How can a small helical protein hold on to a surface that mixes charged, aromatic and aliphatic side chains? Covering nonpolar groups releases water, but covering a charge is costly unless a partner is supplied. Our target, a winged helix-turn-helix transcriptional regulator from unclassified Candidatus Naiadarchaeales, poses this problem across its helices and neighboring loops. All structures and binding effects here are predicted by computation, and none is measured.

Target sequence: MKASELLEIIGDKYSAEILRVLHRRELNAIDIIRNTKIPPGVVYRKIHTLKNAGLIEIAGRPLTSANKRIWVFKSTIKASHIYYDGAKLKITIEKISGQKLSFED

Starting binder: DDDEEEDYNEVAELIFEVFDLEDEIERRLKSKSRSKRVRIRSIVRAYNIVEDVLLARLIRDPTEEEFEVFRRFMREFRRELRRILREELN

Backbone model:
Amino acid sequence: MKASELLEIIGDKYSAEILRVLHRRELNAIDIIRNTKIPPGVVYRKIHTLKNAGLIEIAGRPLTSANKRIWVFKSTIKASHIYYDGAKLKITIEKISGQKLSFED
Amino acid sequence: DDDEEEDYNEVAELIFEVFDLEDEIERRLKSKSRSKRVRIRSIVRAYNIVEDVLLARLIRDPTEEEFEVFRRFMREFRRELRRILREELN
């Protein structure tokens, strides 16, 4: 994945809001919708993008009060550093796991 | 089945599988004619409109029937996306 693609993902206002609510606690998609004013279809598409980029992951499948299992998501990101000097774009991601990833265009 | 009440995450997996197929279609469309891109995107857009309507119904204590309607729709959408990839974008 290119650093510019990661920047577009993190810089998207809806994706940023989803990451912000998941920073505080693990939520299923319905609770994410309720905690944001983002349309449901957009929430599911942003979750898909964030998951494929490794910025969120499935934390579990607890039973709901209706005896249904539903995915609960969590953020994997502890911190990010973005460097741009007009020529080089570099993004470093520190994961909660302690893993560090570096992307440079 | 005795444990049919325990795990219905199948809907979320189906949603994400459909999105993966949409992403693959977009990747292959980059090399296709303008007319093919417009036509195929119009088909996908039509499904997305219905998808959005049905998803909005799922956020307010959906009935089992509402889940089944959505599930059947998404399976049809997945089948159409697979057909497009196999027959038009190979």

Each step makes substitutions in the parent sequence, the best binder so far, and is compared with it.

What happens if we change Glu6 to Phe, Phe16 to Gln and Phe19 to Thr? Glu6 has no lasting contact, but on the binder's first helix Phe16 lies against target Ile47, His48 and Trp71, and Phe19 against target Tyr44, Arg45 and His48. Computed binding goes down sharply, and no reliable complex emerges. Replacing both rings with polar groups probably removes much of the buried surface.

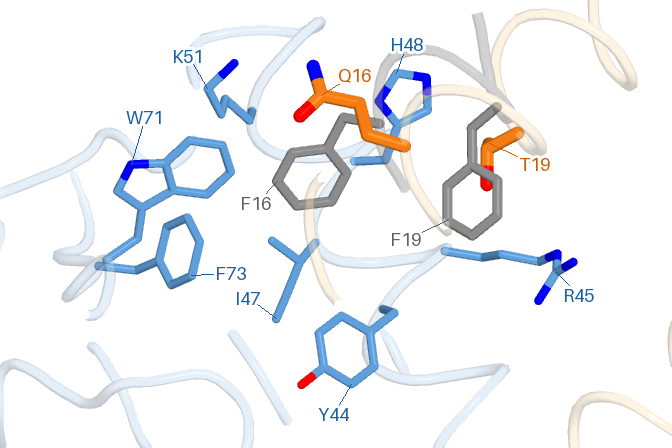
Phe16 to Gln and Phe19 to Thr near target Tyr44, Arg45, Ile47, His48 and Trp71, with old side chains gray, new ones orange and target residues blue. Throughout, dashed lines are the polar contacts of just the one model drawn; only those that persist from model to model count as bonds in the text.

What about Phe16 to Tyr with Glu22 to Val? Phe16 covers target Ile47, His48 and Trp71, while Glu22 forms a salt bridge with target Arg45. The variant is a much poorer predicted binder, with an uncertain placement. Valine cannot pair with arginine, and the tyrosine hydroxyl may lack room.

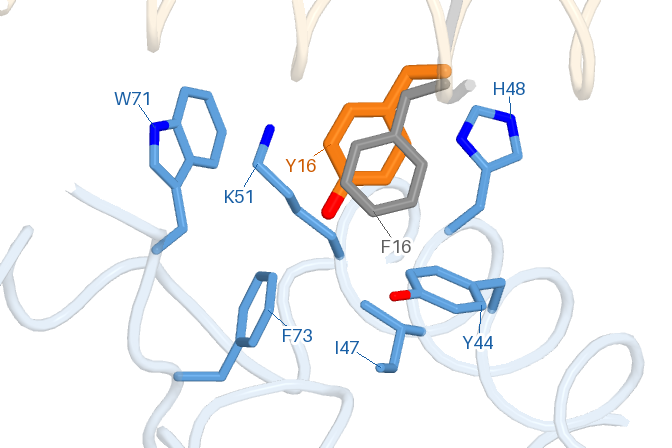
Phe16 to Tyr beside target Ile47, His48 and Trp71.

How do Phe19 to Tyr, Glu51 to Thr and Leu55 to His fare? Phe19 rests on target Tyr44, Arg45 and His48; on the second helix, Glu51 pairs with target Arg45 and Leu55 meets target Pro40 and Tyr44. The set underperforms in silico. Tyr19 and His55 keep those neighbors, but Thr51 loses the salt bridge, a plausible cost despite new hydrogen bonds elsewhere.

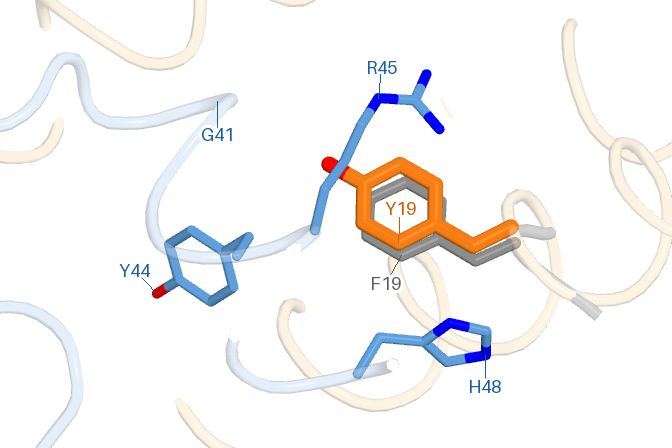
Phe19 to Tyr beside target Tyr44, Arg45 and His48.

Suppose we change Phe16 to Ile and Glu22 to Gln, again the residues facing target Trp71 and Arg45, respectively? This is predicted to weaken binding greatly, leaving no trustworthy arrangement. Isoleucine may be too short to replace the ring, and glutamine lacks the charge.

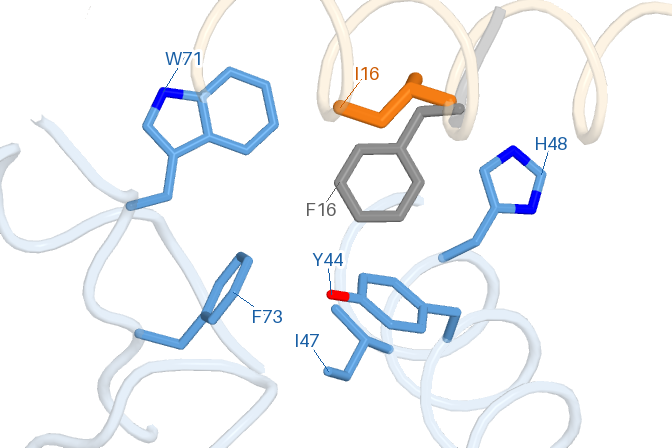
Phe16 to Ile, overlaid on the parent's pose, near target Ile47, His48 and Trp71.

What follows from Tyr8 to Glu and Ile59 to Val? Tyr8 leans on target Lys68, while Ile59 touches target Ile33 and Pro40 and hydrogen-bonds through its backbone to target Arg34. Computed binding goes up, and this becomes the parent sequence. Glu8 only grazes target Arg61 and Arg69, and Val59 nestles among target Ile30, Ile33 and Pro40. An acid may suit the basic loop, or valine the nonpolar patch; we cannot separate the two.

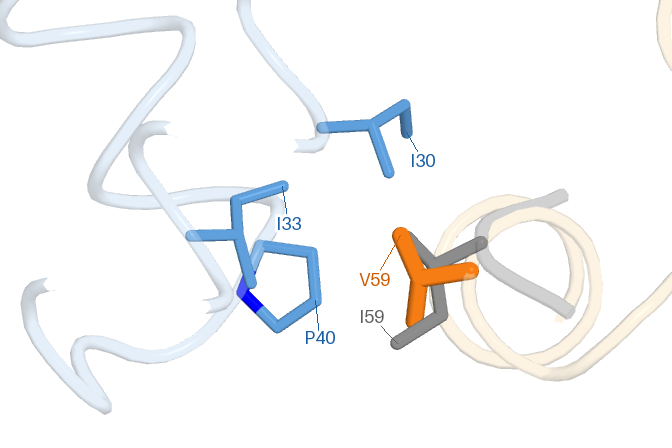
Ile59 to Val among target Ile30, Ile33 and Pro40.

Now what of Glu10 to Gln, Phe16 to Tyr, Asp20 to His and Val59 to Gln? On the target, Glu10 touches Ile70, Phe16 spans Tyr44, Ile47, His48, Trp71 and Phe73, Asp20 hydrogen-bonds to His48, and Val59 fills the patch around Ile33. The combination is computed to be highly unfavorable, with no dependable binding mode. Polar groups entering both nonpolar patches are a likely cause.

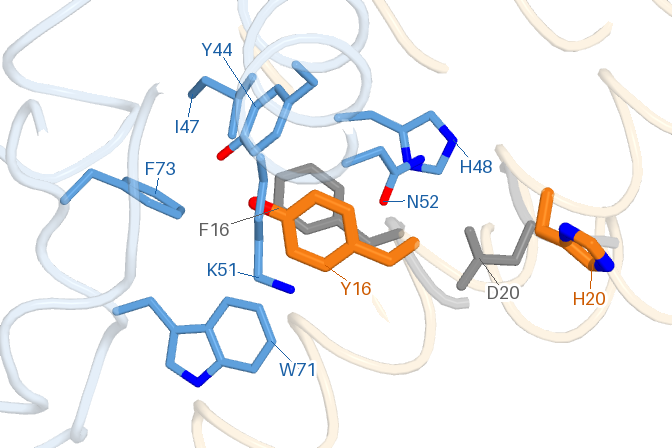
Phe16 to Tyr and Asp20 to His near target Ile47, His48, Lys51 and Trp71.

Do Glu5 to Leu and Val11 to Thr matter? Glu5 has no regular partner, and Val11 just brushes target Tyr44. Computed binding falls steeply. Leu5 skims target Lys68 and Thr11 loses its contact, changes too small to explain the result.

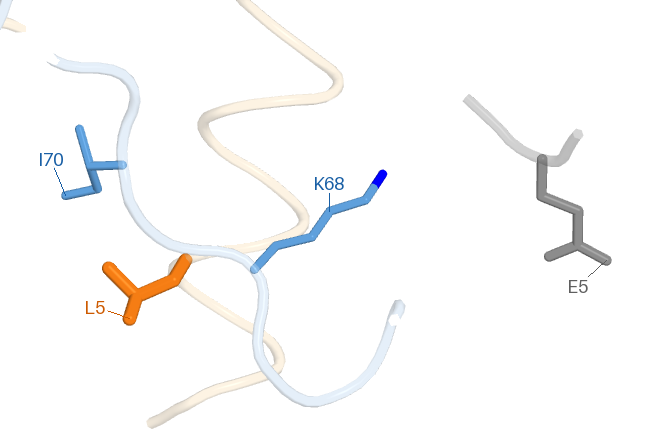
Glu5 to Leu near target Lys68 and Ile70, with the parent overlaid on the new pose.

What do Asn9 to Gln, Ala12 to Met and Arg71 to Tyr bring? Asn9 grazes target Arg61 and Arg69, Ala12 sits on target Trp71, and the binder's Arg71, on its third helix, lies near the like-charged target Lys68. The variant outperforms in silico and takes over as parent sequence. Met12 reaches target Tyr44, Trp71 and Phe73, while Gln9 and Tyr71 hold no lasting contacts. The binder's Glu10 gains a salt bridge to target Arg61 and a hydrogen bond to target Trp71. Filling the aromatic hollow and removing a repulsion could both contribute.

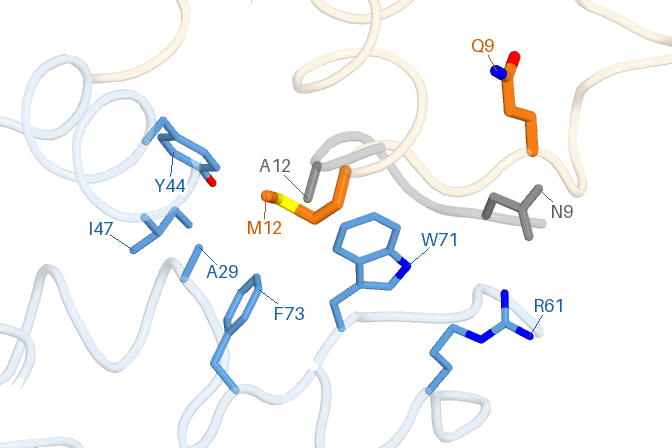
Ala12 to Met and Asn9 to Gln near target Tyr44, Arg61, Trp71 and Phe73.

How about Asp7 to Glu, Glu13 to Leu, Asp23 to Ser and Asp61 to Glu? Glu13 pairs with target Arg61 and touches target Trp71; the aspartates lightly touch target Lys68, His48 and Arg34, respectively. The result is a poorer predicted binder. Leu13 keeps only the tryptophan contact, Glu7 and Ser23 disengage, and Glu61 gains a salt bridge to target Arg34. With one ion pair traded for another, the cause is unclear.

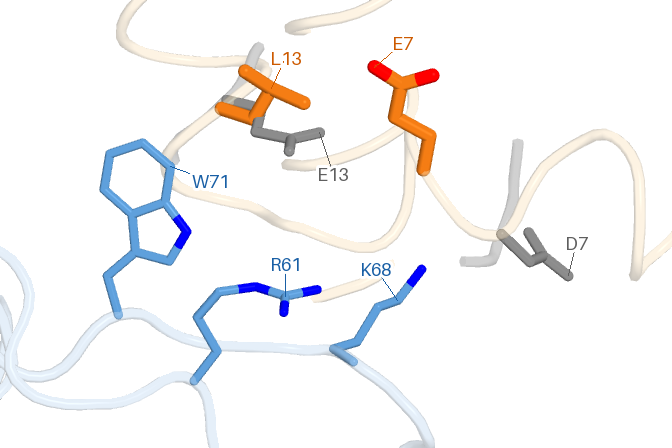
Glu13 to Leu and Asp7 to Glu near target Arg61, Lys68 and Trp71.

And Met12 to Ile with Glu13 to Val? Met12 occupies the hollow of target Tyr44, Trp71 and Phe73, and Glu13 bridges to target Arg61. Computed binding is essentially unchanged, and the parent sequence stays. Ile12 meets the same rings, and Val13 touches target Trp71 without the salt bridge. That ion pair seems dispensable here, perhaps because water competes for it.

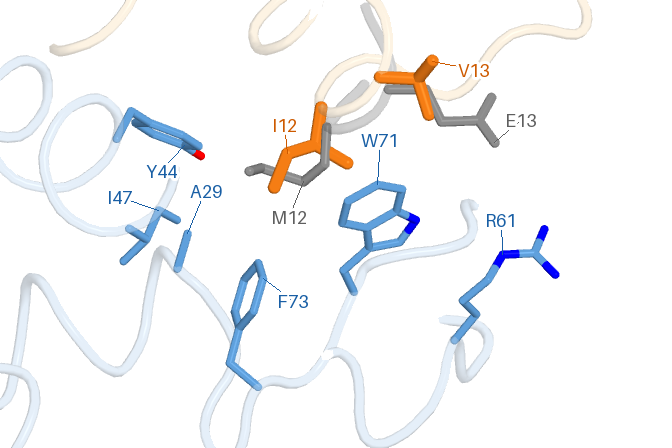
Met12 to Ile and Glu13 to Val near target Tyr44, Arg61, Trp71 and Phe73.

Where do Phe16 to Ser, Glu22 to Asn and Glu51 to Gln lead? Phe16 now contacts target Ile47, His48, Lys51 and Trp71, and both glutamates pair with target Arg45. They are predicted to weaken binding severely. Ser16 hydrogen-bonds to target His48, both salt bridges vanish, and Glu10 loses its bonds to the target loop. A hydrogen bond is probably poor compensation for a buried ring and ion pairs.

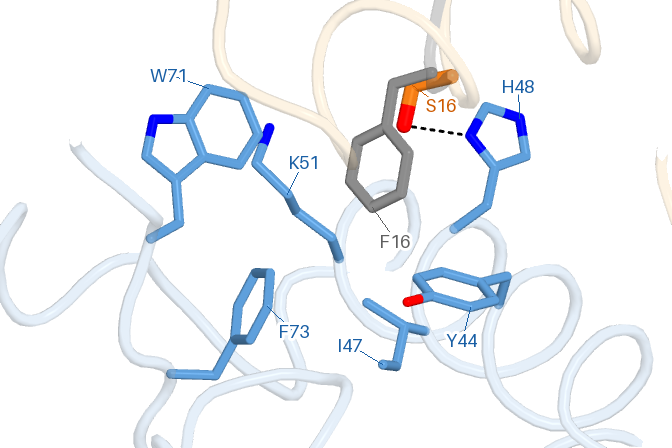
Phe16 to Ser beside target Ile47, His48, Lys51 and Trp71.

What is the effect of Ile15 to Leu and Arg28 to Lys? Ile15 presses on target Tyr44, and Arg28 has no stable target contact. This pair underperforms in silico. Leu15 still meets the tyrosine and Lys28 stays free, but the binder shifts and Glu10 loses its links to target Arg61, Arg69 and Trp71. The shift may be responsible, though its origin is uncertain.

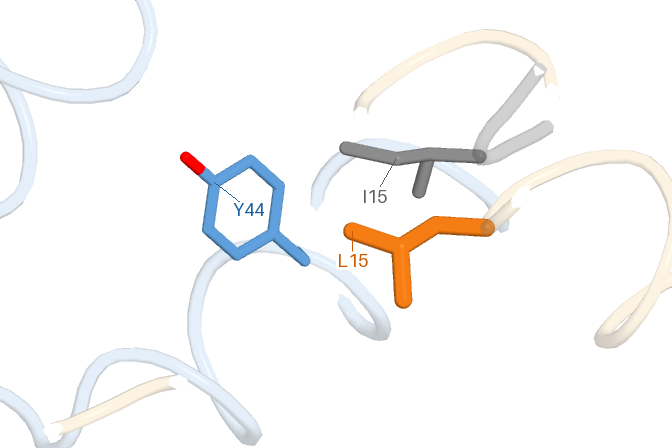
Ile15 to Leu against target Tyr44.

What if we take Glu13 to Arg, Phe19 to Glu and Asp23 to His? Glu13 pairs with target Arg61, Phe19 covers target Tyr44, Arg45 and His48, and Asp23 skims that histidine. Computed binding drops a long way, and the complex is poorly defined. Arg13 would face a positive loop, and Glu19 would put a charge where a ring was packed.

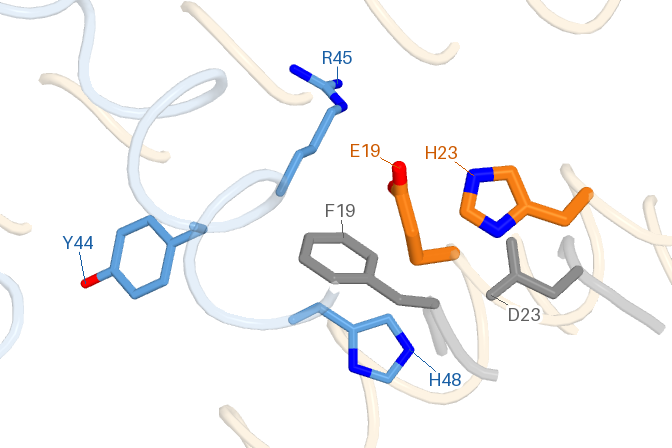
Phe19 to Glu and Asp23 to His near target Tyr44, Arg45 and His48.

How does the site respond to Glu10 to Ala, Phe19 to Asn, Asp23 to Asn and Leu55 to Gln? Glu10 bonds to target Arg61 and Trp71, Phe19 and Leu55 both touch target Tyr44, and Asp23 brushes target His48. We get a far poorer predicted binder that cannot be placed reliably. Amides presumably make poor replacements for the nonpolar cover around the tyrosine.

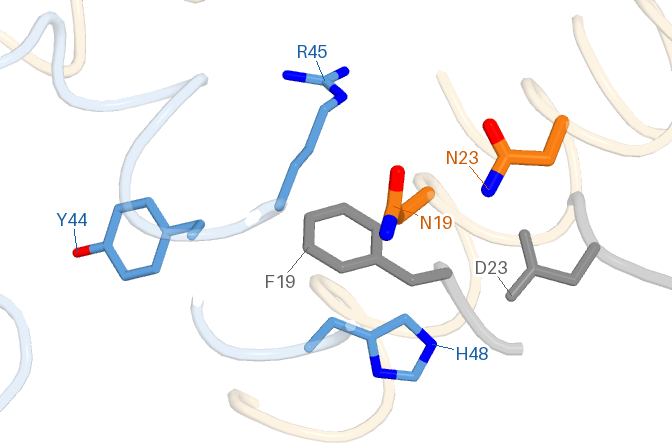
Phe19 to Asn and Asp23 to Asn near target Tyr44, Arg45 and His48.

What comes of Glu13 to Ile, Phe16 to Tyr and Glu22 to Asp? The glutamates pair with target Arg61 and Arg45, respectively, and Phe16 lies between target His48 and Trp71. The trio is computed to be very unfavorable and yields no convincing complex. Every Tyr16 variant so far has behaved this way, which casts suspicion on the hydroxyl, although Asp22 may also fall short of its arginine.

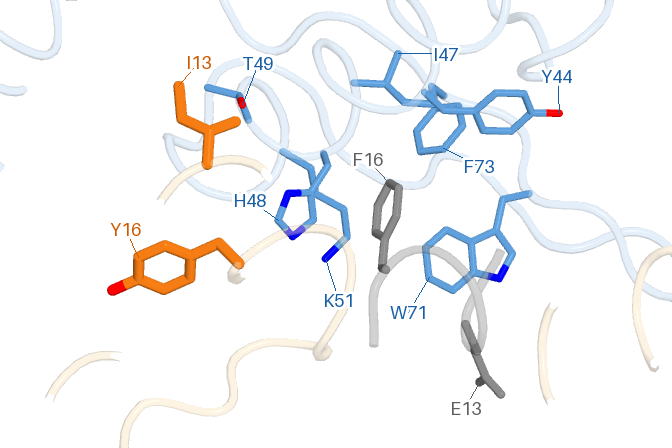
Phe16 to Tyr and Glu13 to Ile, overlaid on the parent's pose, near target Ile47, His48 and Trp71.

What about Glu10 to Asp, Phe16 to Glu and Glu22 to Met? Glu10 engages target Arg61, Arg69 and Trp71, Phe16 reaches target Ile47 and its neighbors, and Glu22 pairs with target Arg45. The variant underperforms heavily in silico. Glu16 forms a salt bridge with target Lys51 and a hydrogen bond with target His48 but leaves Ile47. Asp10 keeps only target Arg69, and Met22 hardly reaches Arg45. The new polar bonds apparently cannot repay these losses.

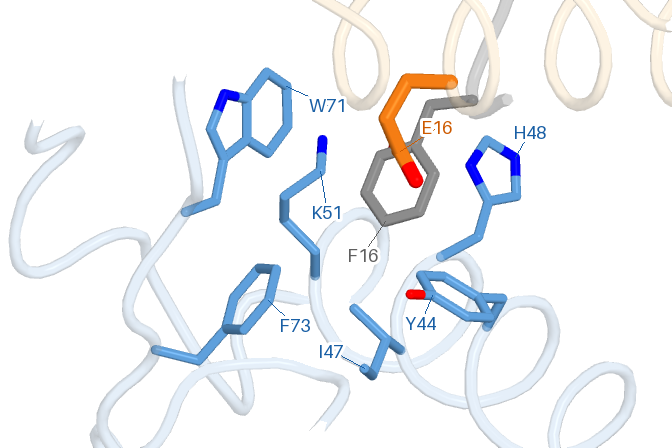
Phe16 to Glu beside target Ile47, His48, Lys51 and Trp71.

Suppose we combine Asp7 to Met, Glu10 to Gln, Phe19 to Gln and Leu58 to Gln? Asp7 and Leu58 graze target Lys68 and Ile30, respectively, Glu10 holds target Arg61 and Trp71, and Phe19 rests on target Tyr44, Arg45 and His48. Computed binding goes down greatly. Gln19 hydrogen-bonds to the histidine but leaves the tyrosine, and the other new residues make no lasting contact. Phe16 also slips off target Ile47 and Glu51 off target Arg45, suggesting that the whole center loosens.

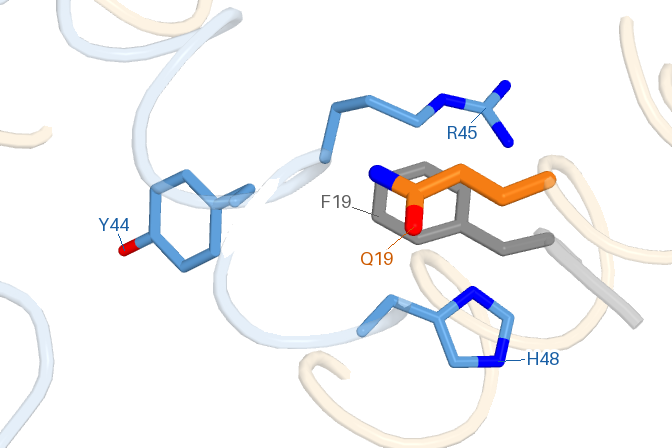
Phe19 to Gln beside target Tyr44, Arg45 and His48.

How do Asp7 to Glu, Phe19 to Arg, Asp23 to Pro and Leu55 to Met turn out? The aspartates brush target Lys68 and His48, respectively, while Phe19 and Leu55 flank target Tyr44. They are predicted to weaken binding drastically, and no credible complex forms. Arg19 could repel target Arg45, and proline could break the first helix.

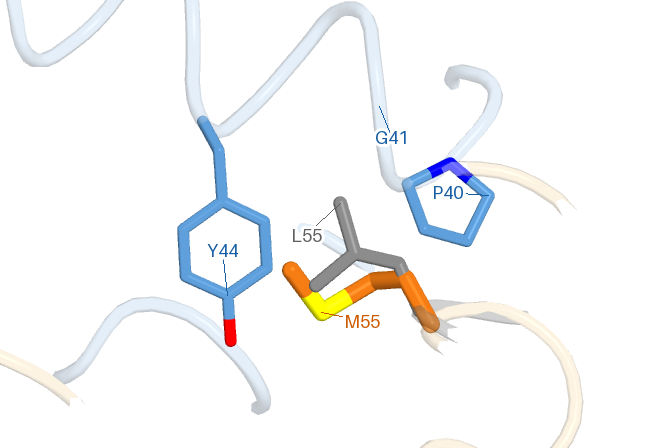
Leu55 to Met, overlaid on the parent's pose, near target Pro40, Gly41 and Tyr44.

What happens with Glu5 to Leu, Glu8 to Gln, Ile15 to Leu and Arg75 to Asp? Of these, only Ile15 has a steady contact, with target Tyr44. The variant is a better predicted binder and becomes the parent sequence. Leu15 keeps the tyrosine, Gln8 meets target Ile30, Leu5 grazes target Asn28 and Ile70, and Asp75 stays free. The binder's Asp2 gains contacts with target Thr64 and Ser65, while Glu10 gives up its earlier loop partners. The new loop contacts may help, as may removing a positive charge. Leu5 and Leu15 each appeared in a poorer variant, so their value may depend on context.

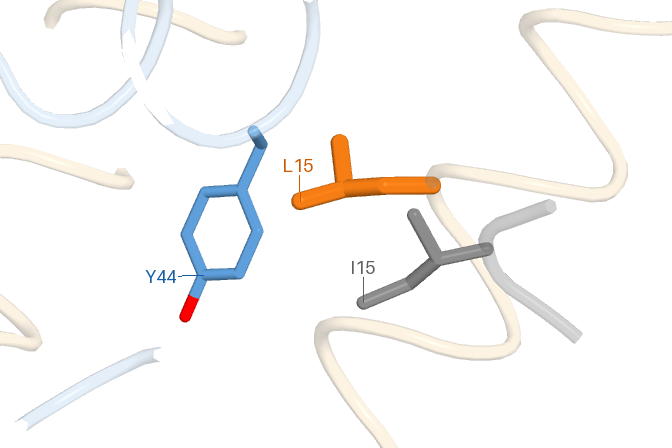
Ile15 to Leu beside target Tyr44.

This is the best design overall, a far better predicted binder than the start, with a confidently modelled interface: DDDELEDQQEVMELLFEVFDLEDEIERRLKSKSRSKRVRIRSIVRAYNIVEDVLLARLVRDPTEEEFEVFYRFMDEFRRELRRILREELN

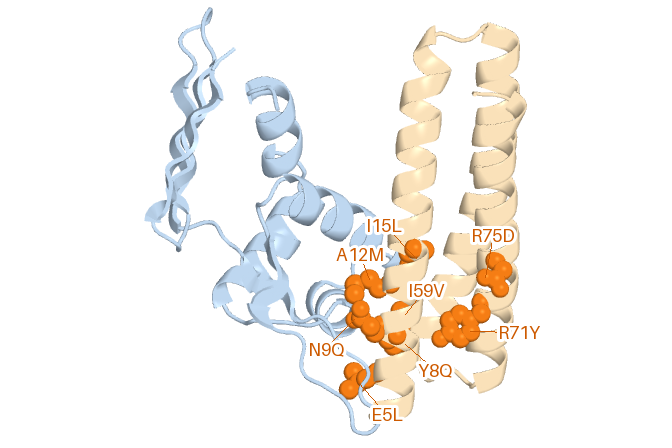
The final complex, with the target pale blue, the binder pale orange and side chains that differ from the start as orange spheres.

So what does this target want? The predictions favor a nonpolar stripe along the binder's first helix: Phe16 against target Ile47, His48 and Trp71, Phe19 against target Tyr44, Arg45 and His48, methionine or isoleucine at position 12 in the aromatic hollow, and an aliphatic residue at 15 on target Tyr44. From the second helix, Leu55 adds cover for that tyrosine, and Val59 suits target Ile30 and Pro40.

Around this core, the models favor acids: Glu22 and Glu51 for target Arg45, and Asp20 for target His48. The loop contacts look more adaptable, with Glu10 and Glu13 ending up paired with target Lys68, Gln9 hydrogen-bonded to the backbone of target Trp71, and Asp2 and Glu6 meeting target Thr64. Substitutions always came in groups, so individual roles remain inferences. Still, the predictions argue against replacing Phe16, even with tyrosine, against small, polar or charged residues at 19, and against leaving target Arg45 unpaired or bringing positive charges toward the target's arginines and lysines.